Client: The target is a Big-1 domain-containing protein.

Target sequence: MLSFFVQPNTANVGQAISPPVEVLARDSLGNPDSAFTDPITVSLASNSTGASLSGTTARRPVNGIATFGSMAVNKAGTYTLQASTTGAVTVTSSAFSITTVTEP

Starting minibinder: NNFSYILSLSELTREVSKVMREKGFKESKKEVKREIRRILKYAASESVANMIYSAYVFALENAKSEKQLSILVNFIEKHYERVNKEEKEAAQ

Modelled complex:
């Protein structure tokens, strides 16, 4: 099963979400699954603005952790991410904000 | 990003104590606070400190026993020990 190990945090439009989001693969007991190597894909889940998620959004985990350090969102708003892998139930992140750098 | 890991350290320590009491974990609050402070103090960057913060929150929310919390904490320490070392080397 998958879990958000490091949640997405507030970033500016077009800026890489930092710190990197991390997704942990866990076994049926809830322990880290260091043998899991199938690709993990991240996408926007709560996305009322029609924004796009850019950067590397699919990674194979290493020692059970997939790290996503280049993802960015192209519109200001409030979002969640979801993580998925082949044949598994998706998991949803905490909400995070994307803000503009320019203010009136 | 707008994180301040100094404020996050204080908030994490308080939340760790609260969650451990709520879950009936009997581990000493002082020992847990000391370990969290140690790891966050030696984080190579604010980015790594914030990752460690999030990982500890995950461990506290997901551990079903003190044994599983210990497994997750050890995993977190080993993972971010490597990340810390890699960031320090990249900064040279």
């Amino acid at each position: 099963m998958l879990s958000f190990f490091v949640q997405p945090n507030t970033a500016n439009v077009g800026q890489a979400i930092s710190p990197p989001v991390e997704v942990l693969a866990r076994d049926s007991l809830g322990n880290p699954d260091s043998a899991f190597t199938d690709p993990i894909t991240v996408s926007l889940a709560s996305n009322s603005t029609g924004a796009s998620l850019s950067g590397t959004t699919a990674r194979r985990p290493v020692n059970g952790i997939a790290t996503f350090g280049s993802m960015a969102v192209n519109k200001a708003g409030t979002y969640t991410l979801q993580a998925s892998t082949t044949g598994a139930v998706t998991v949803t992140s905490s909400a995070f904000s994307i803000t503009t750098v320019t203010e009136p | 990003n707008n994180f301040s890991y100094i404020l996050s350290l204080s908030e994490l320590t308080r939340e760790v104590s609260k969650v451990m009491r709520e879950k009936g974990f009997k581990e000493s609050k002082k020992e847990v606070k000391r370990e969290i402070r140690r790891i966050l103090k030696y984080a190579a960057s604010e980015s790594v400190a914030n990752m460690i913060y999030s990982a500890y929150v995950f461990a506290l929310e997901n551990a079903k026993s003190e044994k599983q919390l210990s497994i997750l904490v050890n995993f977190i320490e080993k993972h971010y020990e490597r990340v810390n070392k890699e960031e320090k080397e990249a900064a040279q």

Consultant: None of these binders has been made or assayed, so every structure and binding effect is a prediction.

Client: What does Q68T do to the binder?

Consultant: Predicted affinity is essentially unchanged, and the starting design remains the current lead. Q68, on helix 4, hydrogen-bonds to the target's N31 and L29 backbone, whereas the shorter threonine only grazes them. Those bonds seem to add little.

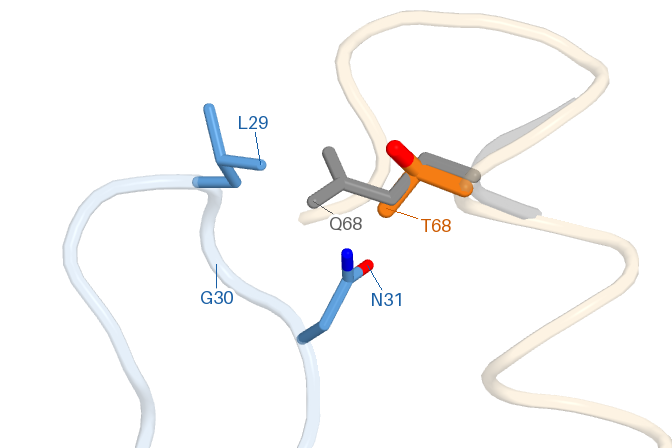
Q68T beside target L29, G30 and N31, with the old side chain gray, the new one orange and target residues blue. These views use one predicted model apiece and draw its polar contacts as dashes; some don't hold up in repeat predictions, and the text doesn't count them.

Client: And L72R, on the same helix?

Consultant: Predicted affinity decreases sharply. Leucine rests against target P32, while the arginine design has no reliable bound structure. A charged side chain may suit that nonpolar ring poorly.

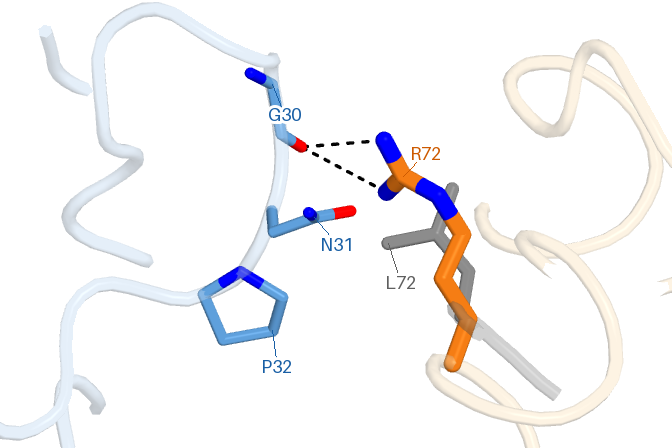
L72R near target G30, N31 and P32.

Client: What about S54E with Q68A?

Consultant: The pair decreases predicted affinity. S54, on helix 3, hydrogen-bonds to the target backbone at F5 and Q7 and touches V6; glutamate keeps only the Q7 bond. Alanine gives up both of Q68's bonds. Since Q68T is tolerated, S54E is the likelier cause, though it isn't isolated.

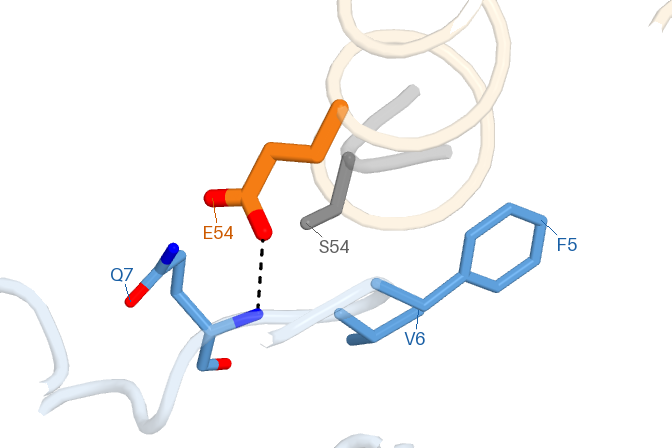
S54E with target F5, V6 and Q7.

Client: How does N50S fare?

Consultant: Predicted affinity increases, making this design the current lead. On helix 3, serine keeps asparagine's contact with target P19 and adds a hydrogen bond to N9, perhaps because its shorter side chain places a polar group better.

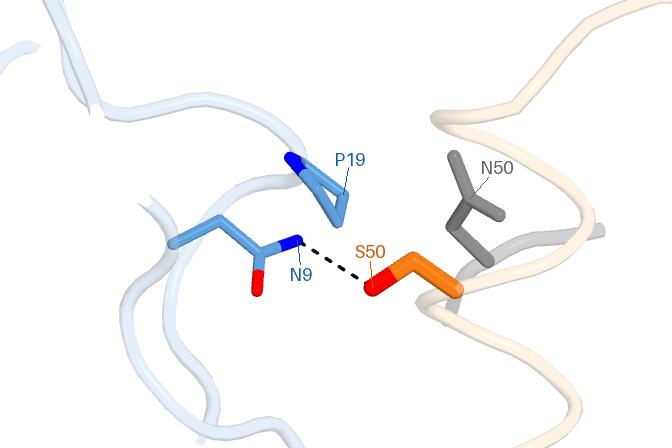
N50S with target N9 and P19.

Client: Suppose M51Y and A55V are added.

Consultant: They decrease predicted affinity. On helix 3, methionine touches target P19, and tyrosine extends this to V6 and E22, hydrogen-bonding to the latter. Valine meets target F5 as alanine does, but binder Y80 loses its F5 contact. The extra bulk may disturb the fit despite the new contacts.

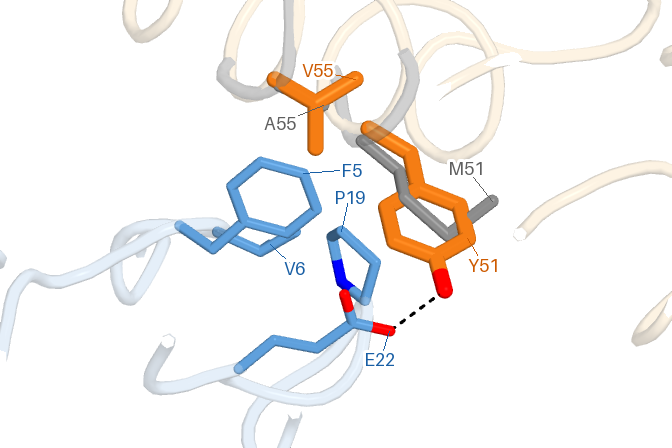
M51Y and A55V among target F5, V6, P19 and E22.

Client: What happens with S50A and Q68L?

Consultant: There is a large decrease in predicted affinity, and no dependable binding arrangement emerges. Neither new side chain can form the old hydrogen bonds, from S50 to target N9 and from Q68 to target L29 and N31. That may contribute, but the two effects can't be separated.

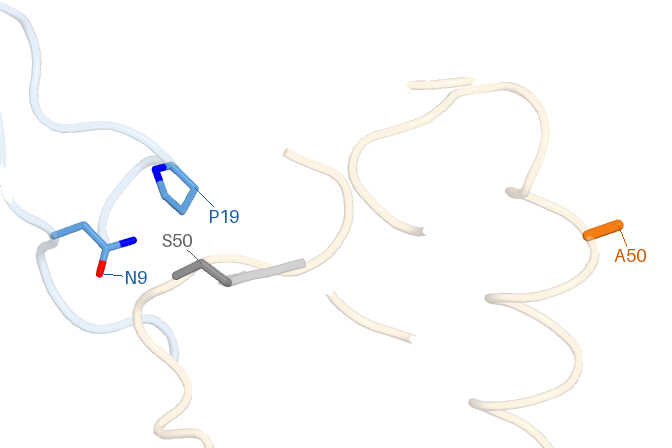
S50A, overlaid on the earlier design's pose, with target N9 and P19.

Client: And N1Q with T13V?

Consultant: Predicted affinity increases, and both join S50 in the current lead. Position 1, in a loop, and position 13, on helix 1, have no lasting target contact before or after. Elsewhere, binder I71 loses touch with target N31, and binder Y80 with target F5 and E22. The contacts don't explain this gain.

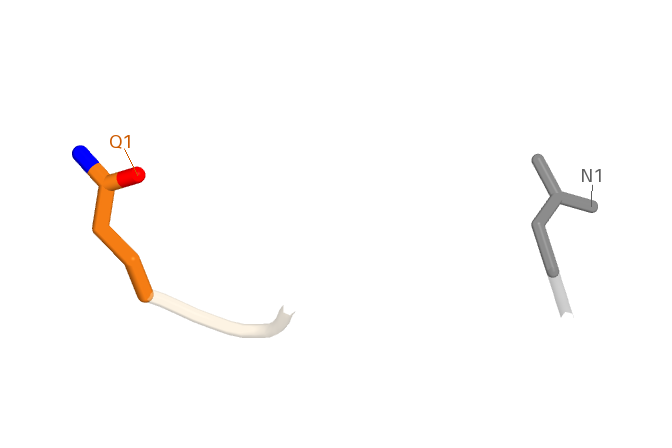
N1Q, with the old binder overlaid on the new pose and no target residue close enough to draw.

Client: What does H79N do?

Consultant: It decreases predicted affinity greatly. H79, on helix 4, hydrogen-bonds to target E22 and lies against both E22 and I65. Asparagine retains only I65, suggesting it lacks the reach to engage both.

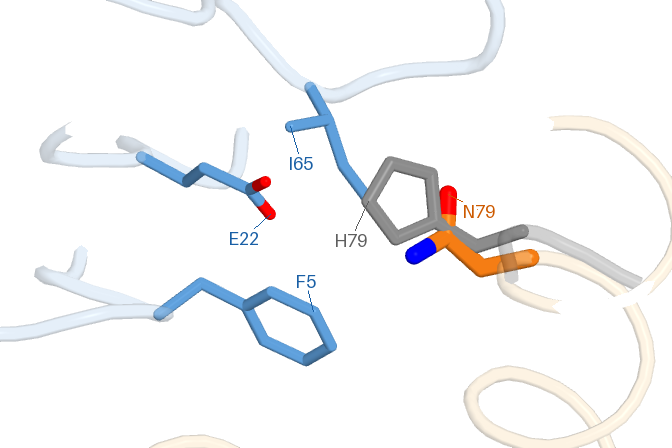
H79N with target F5, E22 and I65.

Client: How about F75V, one helical turn away?

Consultant: Predicted affinity decreases steeply. The phenylalanine ring spans target F5, L24, P32 and I65, while valine reaches only the last two. Binder S54 also loses its bond to target Q7. New contacts from binder I71, Y80 and R82 apparently can't offset a partly uncovered hydrophobic patch.

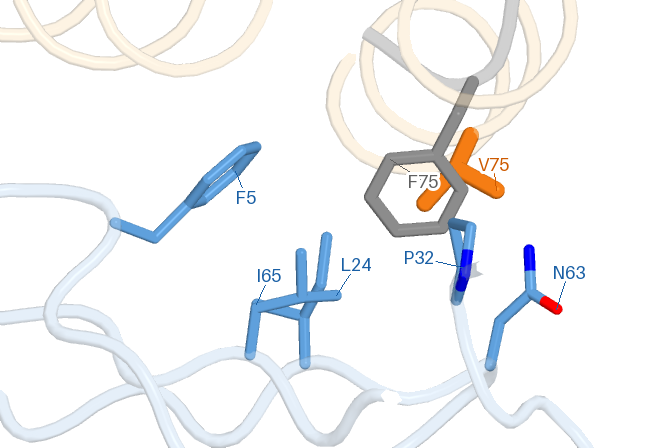
F75V among target F5, L24, P32, N63 and I65.

Client: And S47N?

Consultant: That design's predicted affinity decreases. On helix 3, asparagine preserves serine's hydrogen bond to target S18 and adds contact with P19, and binder M51 and I71 gain contacts too. However, binder S50 loses its bond to target N9, so the larger residue may shift its neighbours unfavorably.

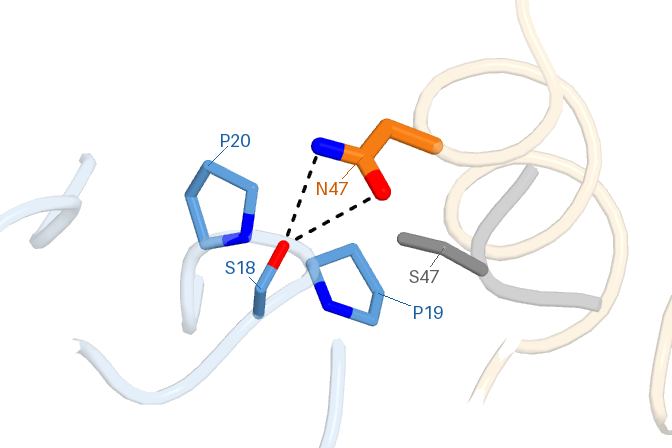
S47N beside target S18, P19 and P20.

Client: What comes of H79K?

Consultant: A large decrease in predicted affinity. Lysine replaces histidine's hydrogen bond to target E22 with a salt bridge and touches F5 and I65, while binder S47 loses its bond to target S18. Together with H79N, this suggests the site prefers histidine's compact ring to a flexible charge or a small amide.

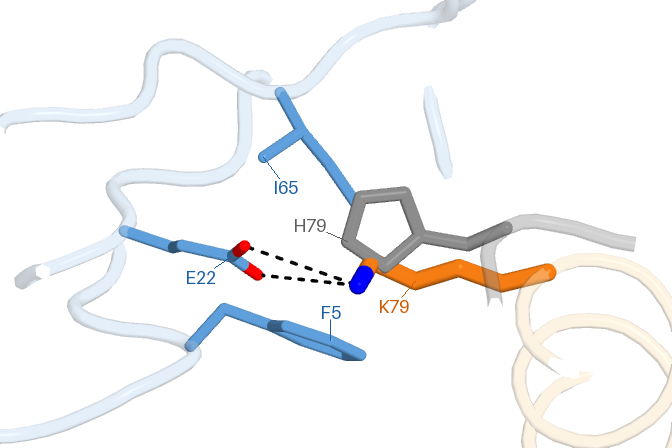
H79K with target F5, E22 and I65.

Client: What about S54N with L72Y?

Consultant: Predicted affinity increases, so both enter the current lead. Tyrosine keeps leucine's contact with target P32 and adds a hydrogen bond to the G30 backbone. Asparagine holds on to target V6 and the Q7 backbone but lacks serine's bond to F5. Binder Y80 regains its bond to target E22, while binder S50 loses its bond to N9. Tyrosine's ring and hydroxyl plausibly help, but neither substitution appears alone.

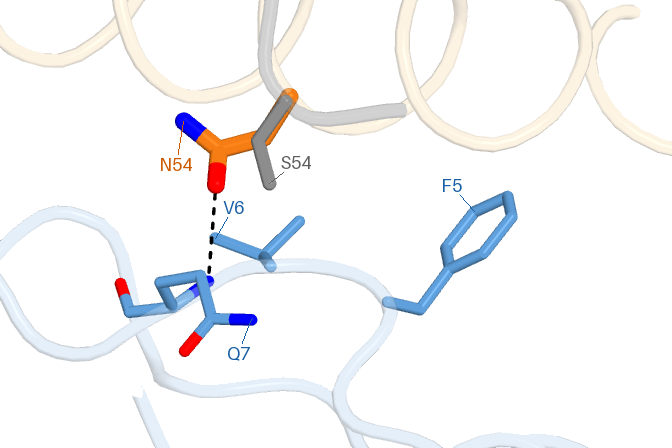
S54N with target F5, V6 and Q7.

Client: How do Q1S and F58Q fare together?

Consultant: They decrease predicted affinity sharply. Position 1 still has no stable target contact. F58, on helix 3, covers target S3, F5, L24 and R26; glutamine keeps only F5, adding hydrogen bonds to the F4 and F5 backbone. Binder S47, S50 and N54 also lose contacts, though S47 and Y72 gain others. The new bonds probably can't replace the ring's broad surface.

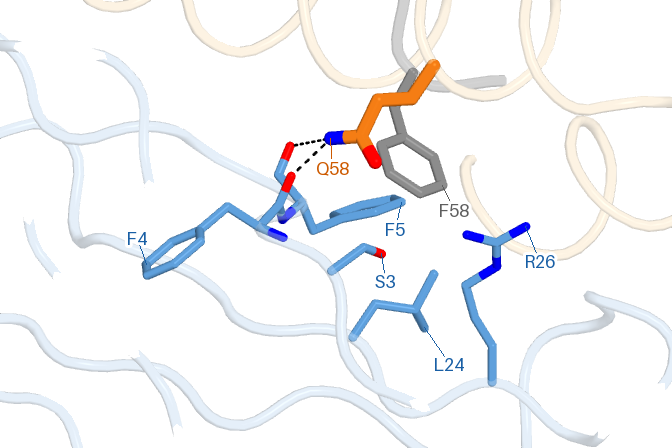
F58Q among target S3, F4, F5, L24 and R26.

Client: And S50N with Y80F?

Consultant: Predicted affinity decreases by a wide margin. Position 50 touches target P19 either way, but on helix 4, phenylalanine lacks the hydroxyl that links Y80 to target E22 and makes no lasting contact. That loss may matter, although S50N also reverses an earlier gain.

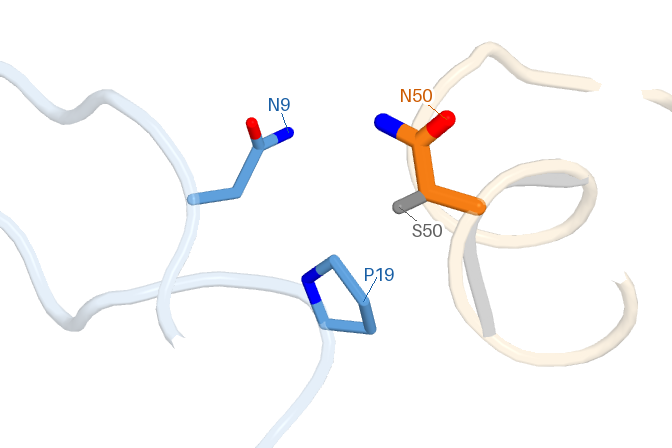
S50N with target N9 and P19.

Client: What does E66P do?

Consultant: It decreases predicted affinity. Neither residue makes a stable target contact, so the contacts offer no explanation. Proline lacks a backbone amide hydrogen and restricts the chain, which might unsettle helix 4.

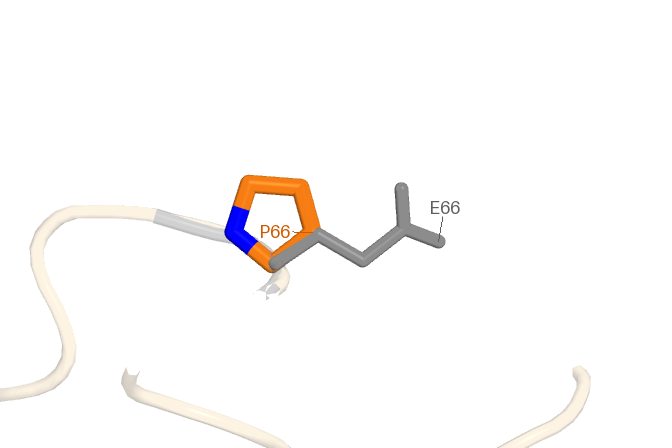
E66P, with no target residue close enough to draw.

Client: How about A55K with N62L?

Consultant: The decrease in predicted affinity is large. On helix 3, lysine keeps alanine's contact with target F5 and forms a salt bridge with E22, while leucine touches target R26 without asparagine's hydrogen bond. Binder I71 and Y72 gain contacts, but S47, S50 and N54 lose those with target S18, P19 and V6. Crowding at 55, the missing bond at 62, or both could be responsible.

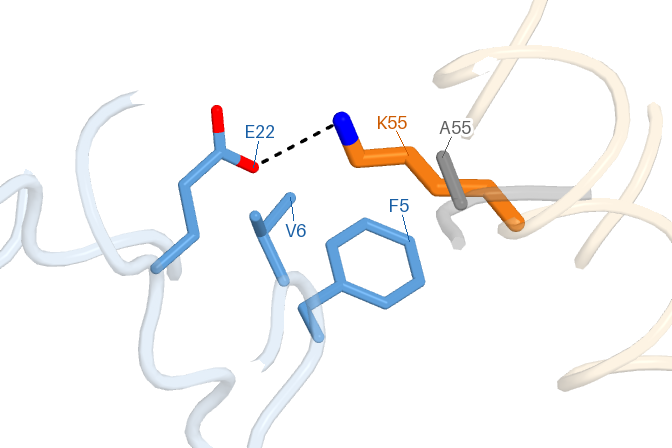
A55K with target F5, V6 and E22.

Client: And S50N with F58Q?

Consultant: Predicted affinity decreases greatly. Position 50 loses target P19, and binder N54 loses its bond to target Q7. Glutamine touches target F5 and hydrogen-bonds to S3 and the F4 and F5 backbone, but abandons L24 and R26. Both F58Q designs point to the ring's importance, though each carries a second substitution.

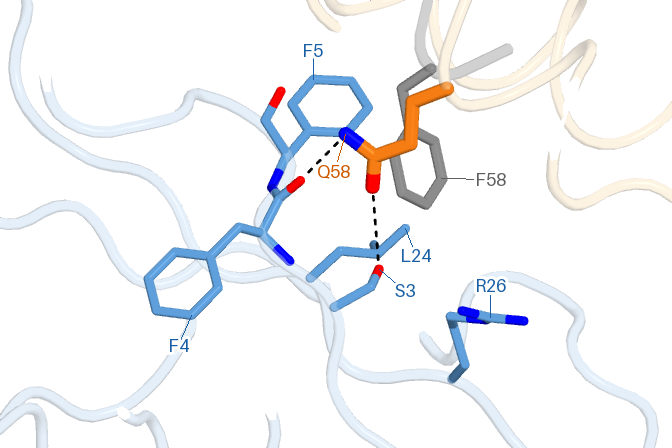
F58Q with target S3, F4, F5, L24 and R26.

Client: Which design is best overall?

Consultant: The one carrying N1Q, T13V, N50S, S54N and L72Y. Its predicted affinity is far above the starting design's, and its interface is modelled with confidence.

Final sequence: QNFSYILSLSELVREVSKVMREKGFKESKKEVKREIRRILKYAASESVASMIYNAYVFALENAKSEKQLSIYVNFIEKHYERVNKEEKEAAQ

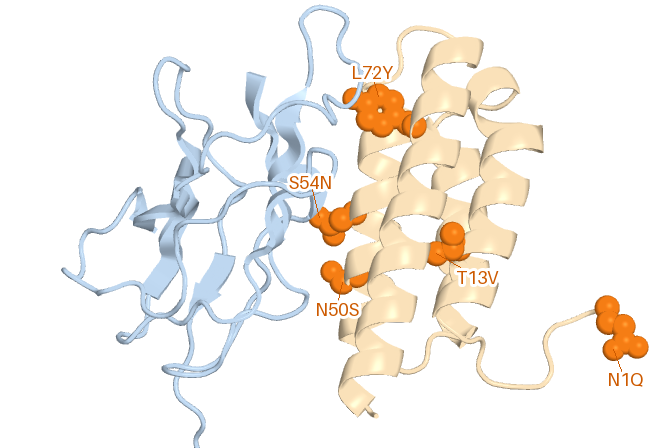
The final complex, with the target pale blue, the binder pale orange and side chains that differ from the start as orange spheres.

Client: So what does this target want from a binder?

Consultant: The predictions favor an aromatic core on helices 3 and 4, with binder F58 and F75 covering the patch around target F5 and L24, supported by A55 and I76. Next to it, they favor rings that also hydrogen-bond: binder H79 and Y80 to target E22, and Y72 to the target's G30 backbone beside P32.

Around that core, the preferred side chains are compact and polar: serines at 47 and 50 against target S18 and P19, and asparagines at 54 and 62 for the target's Q7 backbone and R26. Binder M51 also meets P19, and position 68 accepts glutamine or threonine.

The predictions argue against shrinking F75, putting asparagine or lysine at 79, arginine at 72 or proline at 66. Paired substitutions also caution against glutamine at 58, bulk at 51 and 55, and glutamate at 54. Extra hydrogen bonds or salt bridges appear to be poor compensation when the existing fit is lost.